Nanobody design against a bacterial colicin-like immunity protein

The binder covered a mostly helical surface of a self-protective colicin-like immunity protein from Planctomycetia, where aromatic and aliphatic side chains lay among charged ones and loops bordered the helices. All structures and effects described here came from a prediction model, and real binding may differ.

Target sequence, possibly one domain of the protein: MSQRLLKFAEDFLQRKTPVEDFVDAYADAWRTERDNNEILEDDPITSEKLSTFFCLVDLYKPDEDREDYEVDEAELRLRMQRVFDGELDEPNNR

Starting nanobody: QVQLVETGGGLVQPGGSLRLSCTASGFTFSINPMTWYRQAPGKQRELVAVILPSGRPTNYTDSVRGRFTISRDNTKNMVYLQMNSLKPEDTAVYYCNVLAYPSWGQGTQVTVSS

Modelled complex:
């Protein structure tokens, strides 16, 4: 389960997938794996990363009038990369 | 059926504190991120805070950062919002929500007035 989502996130971070093809697809895949109880099979470190990515893609808004808690592509990529590398997510609200 | 019940609202003076609670049922609570939102009269609902399944907060709106703390108890299926240093601008109906299920409870009214 988790290896597919983790690989999908990695491909996005390597710019193999445009943001518009990633955010909704990642969220849908995460919900599907949750609903199939596949998330319960992940180790805690992997589960934390994948859940953090889900929260971040949910906040993605490309429009310039986005709220302070929403993220553009640059902030999404920055925070996801840090989390992928093993850091805890810290909000970079501007 | 996803059910979310918010409690703990009330009337408080500026500078006061409140602790909101949310009881969740109808889904596997421990694996889902949880959120608090609020809606002031005449405004759109806005995010207040997000908490990961692990209990680690991952986002706060700027206006509440440093004053509000989100937390959760996975053994009780509860999420909390500790609100300190309350301001009149915090007056709103507060809702908890699970990001993965677009379902809303009735919310709990918080009124901060001198």
């Amino acid at each position: 389960m988790s290896q597919r989502l983790l690989k999908f996130a990695e491909d996005f971070l390597q710019r193999k997938t445009p943001v518009e093809d990633f955010v909704d697809a990642y969220a849908d895949a995460w919900r599907t794996e949750r609903d199939n109880n596949e998330i319960l099979e992940d180790d805690p470190i992997t589960s934390e990363k994948l859940s953090t990515f889900f929260c971040l893609v949910d906040l993605y808004k490309p429009d310039e009038d986005r709220e302070d808690y929403e993220v553009d592509e640059a902030e999404l990529r920055l925070r996801m990369q840090r989390v992928f590398d093993g850091e805890l997510d810290e909000p970079n609200n501007r | 059926q996803v059910q979310l019940v918010e409690t703990g609202g009330g009337l408080v003076q500026p500078g006061g504190s409140l602790r909101l609670s949310c009881t969740a049922s109808g889904f596997t609570f421990s694996i889902n991120p949880m959120t608090w939102y609020r809606q002031a009269p005449g405004k759109q609902r806005e995010l207040v805070a997000v908490i990961l399944p692990s209990g680690r907060p991952t986002n706060y709106t700027d206006s509440v950062r440093g004053r509000f703390t989100i937390s959760r108890d996975n053994t009780k299926n509860m999420v909390y919002l500790q609100m300190n240093s309350l301001k009149p601008e915090d007056t709103a109906v507060y809702y908890c929500n699970v990001l993965a299920y677009p379902s809303w409870g009735q919310g709990t009214q918080v009124t901060v007035s001198s």

Residues were numbered sequentially along each chain, not by an antibody scheme. Every substitution was made in the binder, and each candidate was built from and compared with the reference, the best design so far.

1. R to K at position 56 and Y to F at position 101 together lowered predicted affinity. In CDR2, lysine kept the salt bridge to target E48 but lost arginine's contact with L88 and hydrogen bond to the D89 backbone. In CDR3, phenylalanine still touched target R34 but, lacking a hydroxyl, gave up hydrogen bonds to R34 and D35. Either loss could have mattered.

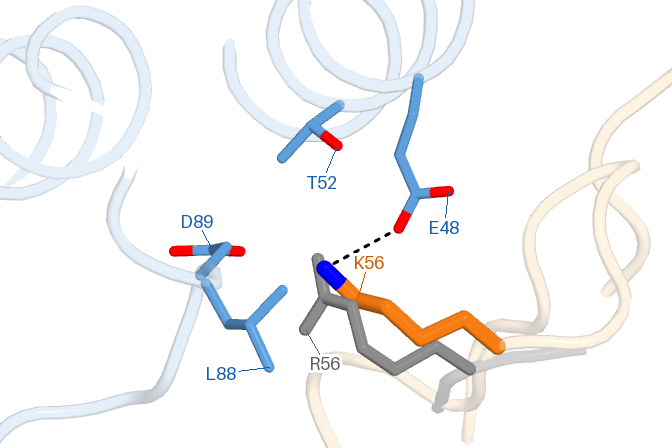
R to K at position 56 near target E48, L88 and D89, with the old side chain gray, the new one orange and target residues blue. In every panel, a dashed line is a polar contact in that particular model; the text goes by what most predictions agree on, which may be fewer bonds.

2. P to I at position 33 was predicted to be severely damaging. This CDR1 proline had rested against target W30 and C55, and with isoleucine the binder could not be placed reliably. Proline's compact ring and restricted backbone may have suited this spot.

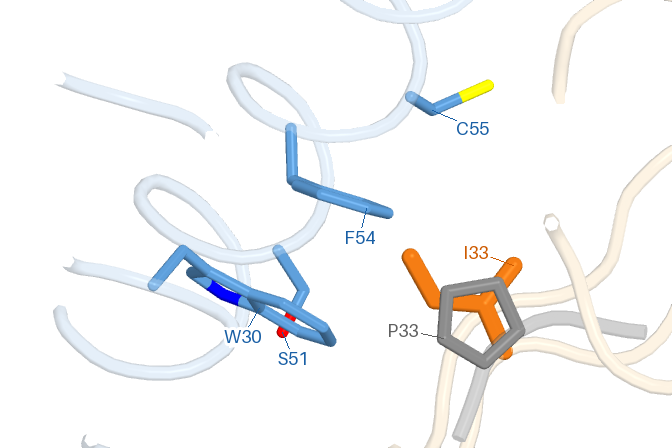
P to I at position 33, with target W30, F54 and C55.

3. With N to G at position 59 and A to L at position 100, predicted affinity fell. Glycine lost the CDR2 asparagine's contact with target L59 and hydrogen bond to the Y69 backbone. In CDR3, leucine reached target R31, F54 and D58, where alanine had only grazed the surface, but that added contact did not rescue the pair.

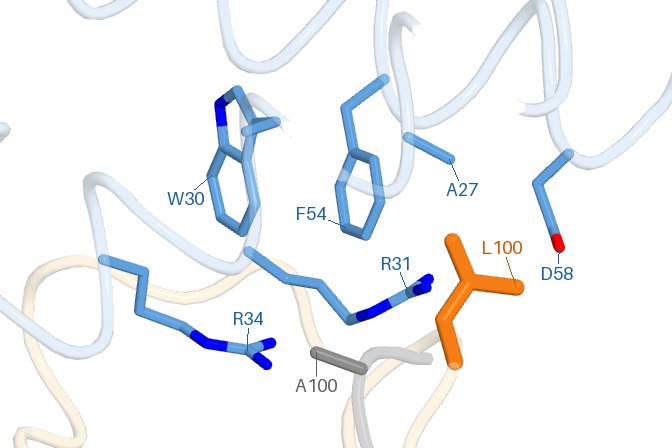
A to L at position 100, with target R31, F54 and D58.

4. Three substitutions, N to Y at position 32, L to Q at position 52 and A to D at position 100, were jointly predicted to be damaging. Tyrosine leaned on target R34 without asparagine's hydrogen bond, while glutamine touched target E48 and hydrogen-bonded to S51. Aspartate formed a salt bridge with target R31 but lay near D58, where like charges may have repelled. Binder I31, P33 and L47 also lost interactions.

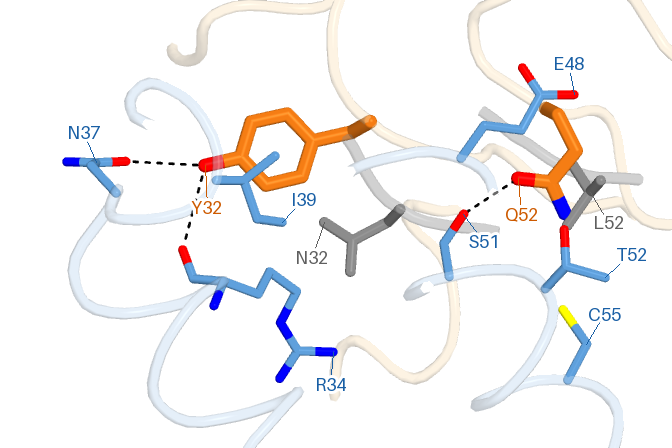
L to Q at position 52 and N to Y at position 32, with target R34, E48 and S51.

5. Predicted affinity fell with P to N at position 53. The CDR2 proline had sat against target S51, whereas asparagine only brushed S47 and S51. Losing that fit, or proline's stiffening of the loop, was a plausible cause.

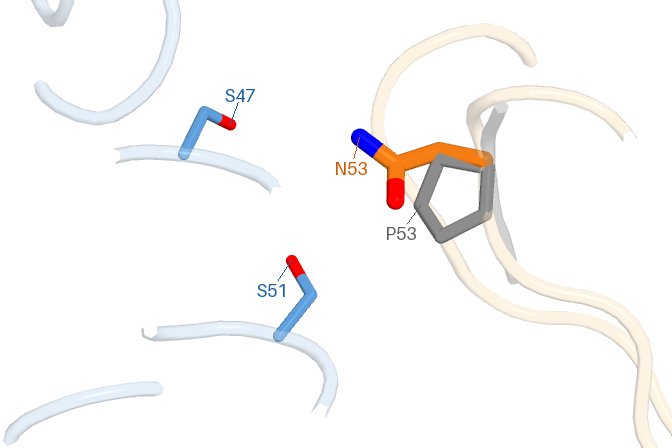
P to N at position 53, with target S47 and S51.

6. On its own, R to K at position 56 was predicted to be damaging. This time lysine scarcely reached target E48 or L88, and binder Y101 lost its hydrogen bonds too. Arginine's longer, branched end probably spanned target E48 and the D89 backbone more readily in this reference.

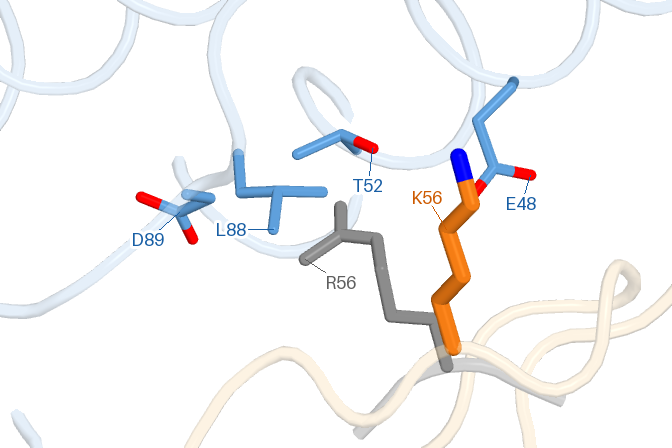
R to K at position 56, with target E48, L88 and D89.

7. A to G at position 100 raised predicted affinity, and this candidate became the reference. Glycine made no lasting target contact. Binder P33 gained contact with target F54, and binder Y60 with target P91, while binder Y101 let go of target R34 and D35. Added CDR3 flexibility may have let the binder settle differently, but the contacts gave no clear explanation.

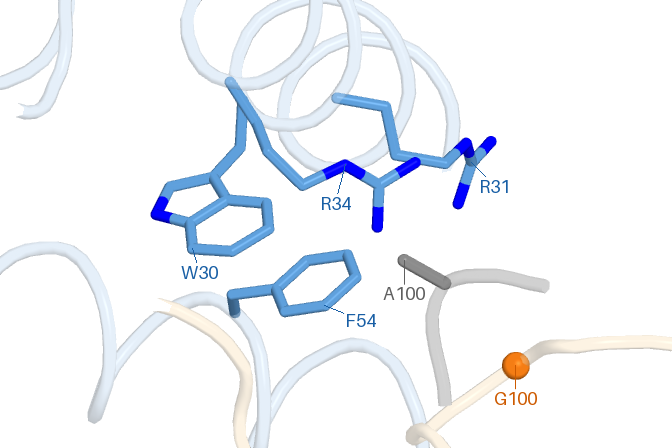
A to G at position 100, with target W30, R31, R34 and F54.

8. Combining I to P at position 31 with P to V at position 33 lowered predicted affinity. In CDR1, the new proline touched target R34 where isoleucine had touched L40, and valine kept target W30 and F54 but missed C55. Binder V50 also left target C55, and binder T58 lost its backbone hydrogen bond to target R79, suggesting that the disturbance spread to CDR2.

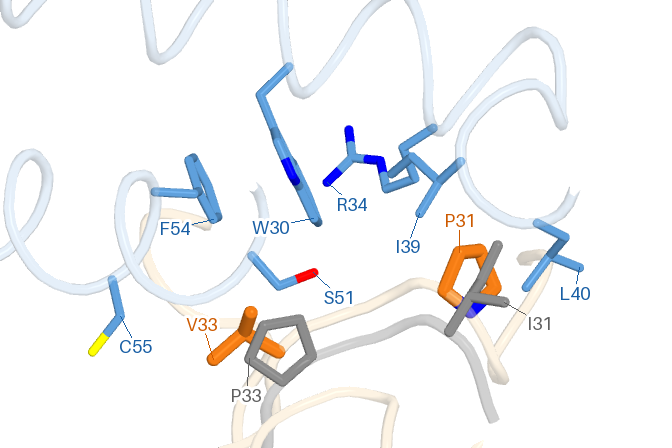
P to V at position 33 and I to P at position 31, with target W30, R34, L40, F54 and C55.

9. Predicted affinity fell sharply with P to W at position 53 and T to E at position 58. Proline had met target S51, and threonine's backbone had bonded to target R79. No dependable complex emerged, so tryptophan's bulk and glutamate's charge near target D89 remained only possible causes.

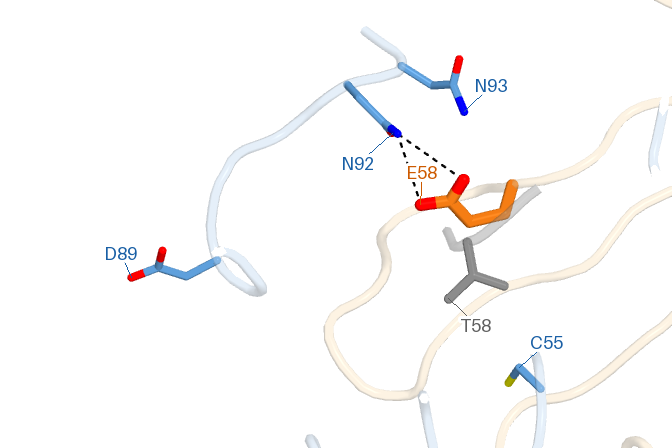
T to E at position 58, with target C55, D89 and N92.

10. P to G at position 33, paired with L to I at position 99, was predicted to be highly damaging. Both original residues had covered target F54 and C55, with proline also reaching W30 and the CDR3 leucine D58. The new binding mode was too uncertain to interpret, although removing proline's ring and rigidity may have contributed.

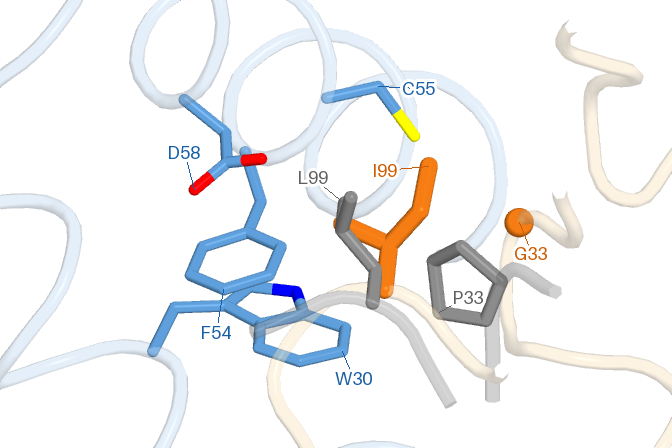
L to I at position 99 and P to G at position 33, with target W30, F54, C55 and D58.

11. V to Y at position 50, T to L at position 58 and L to P at position 99 were together predicted to be advantageous, and all were carried forward. Valine had touched only target C55; tyrosine covered C55, D58 and L59 and hydrogen-bonded to D58. Leucine added nonpolar contact with target C55 and L56 while keeping the backbone bond to R79. Proline largely withdrew from the surface, so the gain plausibly came from CDR2, though no substitution was isolated.

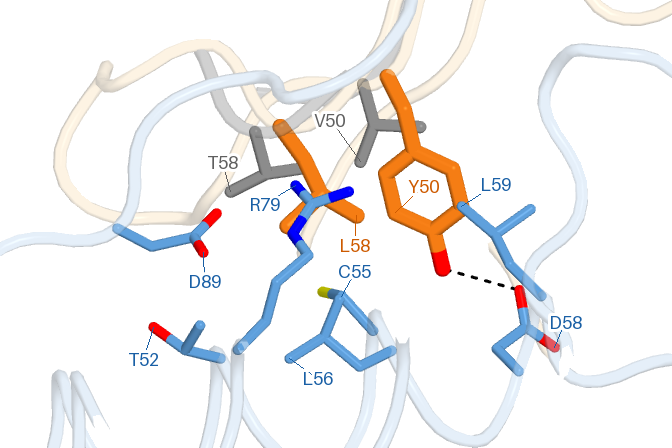
T to L at position 58 and V to Y at position 50, with target C55, L56, D58, L59 and R79.

12. With L to I at position 52 and G to A at position 100, predicted affinity rose, giving a new reference. Isoleucine kept target C55 and exchanged T52 for E48. The restored alanine now nestled against target W30 and F54, its backbone hydrogen-bonding to R31 and R34. The neighboring proline at binder position 99 may have changed how alanine sat, but the two substitutions shared the credit.

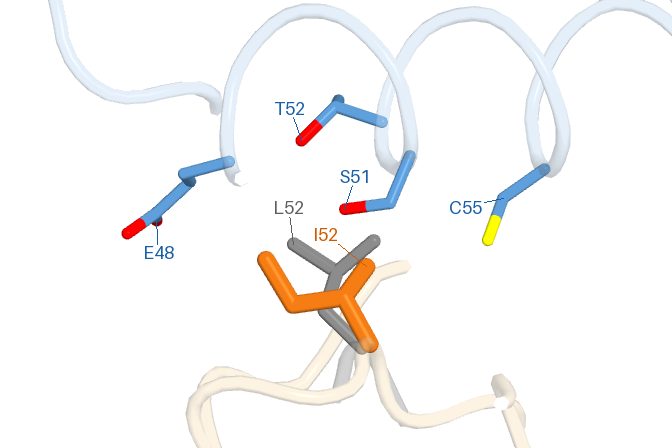
L to I at position 52, with target E48, T52 and C55.

13. Y to N at position 50 was predicted to be damaging. The shorter asparagine only skimmed target C55 and L59 and made no hydrogen bond to D58. Binder N59 also lost its hold on target L59 and Y69. Polarity without the ring's reach was apparently insufficient.

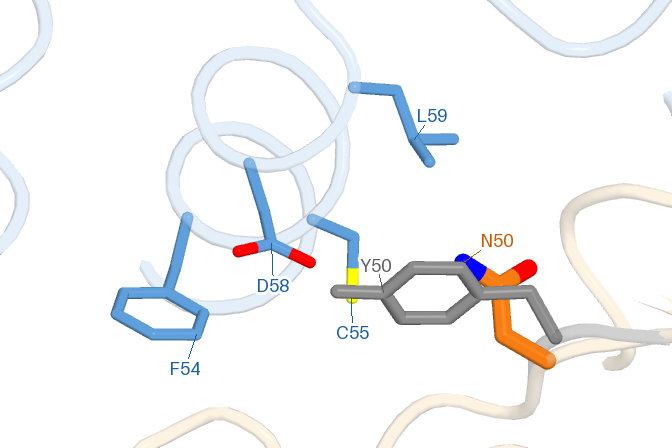
Y to N at position 50, with target C55, D58 and L59.

14. In this reference, R to K at position 56 was predicted to be tolerated, with essentially no change, and arginine was retained. Lysine lost the bond to the target D89 backbone but, unlike in candidate 6, kept the E48 salt bridge. That charge pair may have been enough once the surrounding interface had changed.

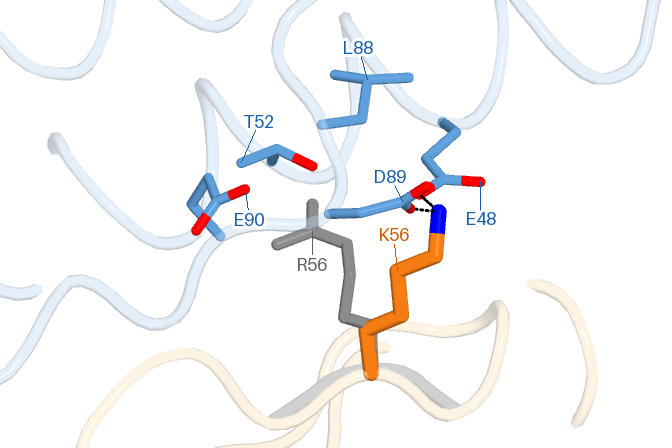
R to K at position 56, with target E48 and D89.

15. Predicted affinity fell with Y to F at position 50, P to S at position 53 and Y to F at position 101. F50 still covered target C55 and L59 but lost D58, hydrogen bond included. Serine made little contact with target S51, while F101 stayed against target R34. The first two losses were the likelier causes, though their effects could not be separated.

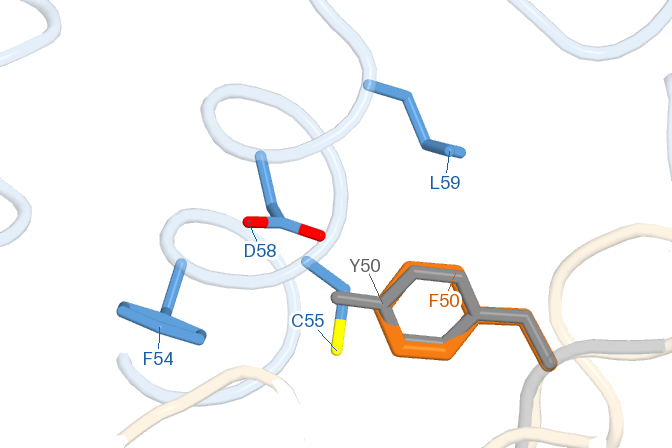
Y to F at position 50, with target C55, D58 and L59.

16. N to E at position 32 with A to P at position 100 was predicted to be damaging. Glutamate replaced a hydrogen bond to target R34 with a salt bridge, but proline lost all of alanine's interactions, perhaps because its ring constrained the backbone. Binder E46 and L47 also lost interactions with target Y69.

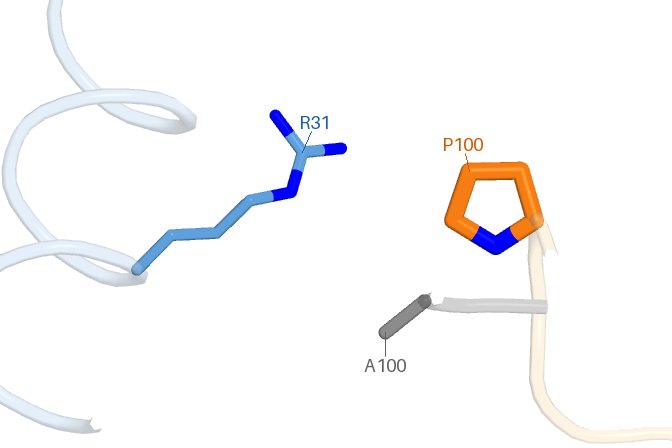
A to P at position 100 near target R31, with the old binder laid onto the new pose.

17. Y to L at position 50 and R to S at position 56 caused a large fall in predicted affinity. Leucine retained target C55 and L59 but not D58, and the short, uncharged serine lost both target E48 and D89. Releasing polar anchors at two sites probably explained the size of the drop.

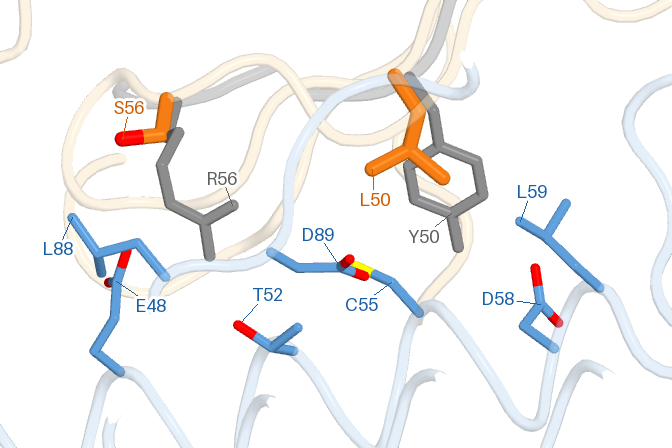
Y to L at position 50 and R to S at position 56, with target E48, C55, D58, L59 and D89.

Candidate 12 was the best design overall, with a confidently modelled interface and predicted affinity far above the start. It differed from the starting binder by Y50, I52, L58 and P99.

Final sequence: QVQLVETGGGLVQPGGSLRLSCTASGFTFSINPMTWYRQAPGKQRELVAYIIPSGRPLNYTDSVRGRFTISRDNTKNMVYLQMNSLKPEDTAVYYCNVPAYPSWGQGTQVTVSS

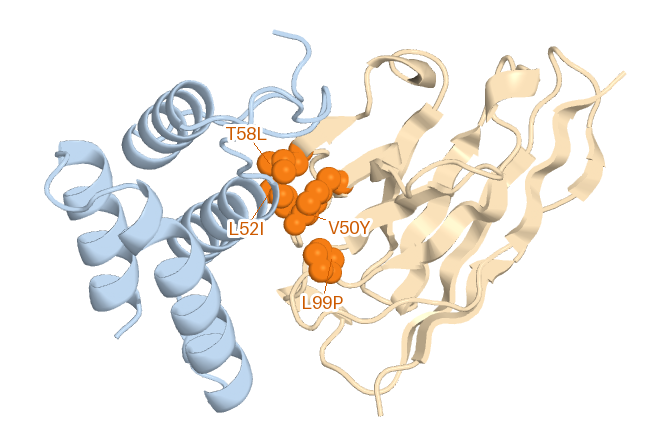
The final complex, with the target pale blue, the binder pale orange and side chains that differ from the start as orange spheres.

The predictions favored nonpolar cover over target W30, F54, C55, L56 and L59, supplied by binder P33, Y50, I52, L58 and A100, with P53 against target S51. Tyrosine suited position 50, apparently because its ring covered this patch while its hydroxyl reached target D58. Position 56 favored a long, positive side chain facing target E48, with arginine more dependable than lysine. Position 100 did best with a small residue, glycine or alanine depending on its surroundings.

Around this center, the favored design kept hydrogen bonds from binder N32 to target R34, from N59 to target Y69 and R79, and from the framework to target D68, Y69 and N92. The predictions argued against replacing P33 or P53, shortening Y50 or removing its hydroxyl, removing the charge at 56, and placing leucine, aspartate or proline at 100, although several of these were tested only alongside other substitutions.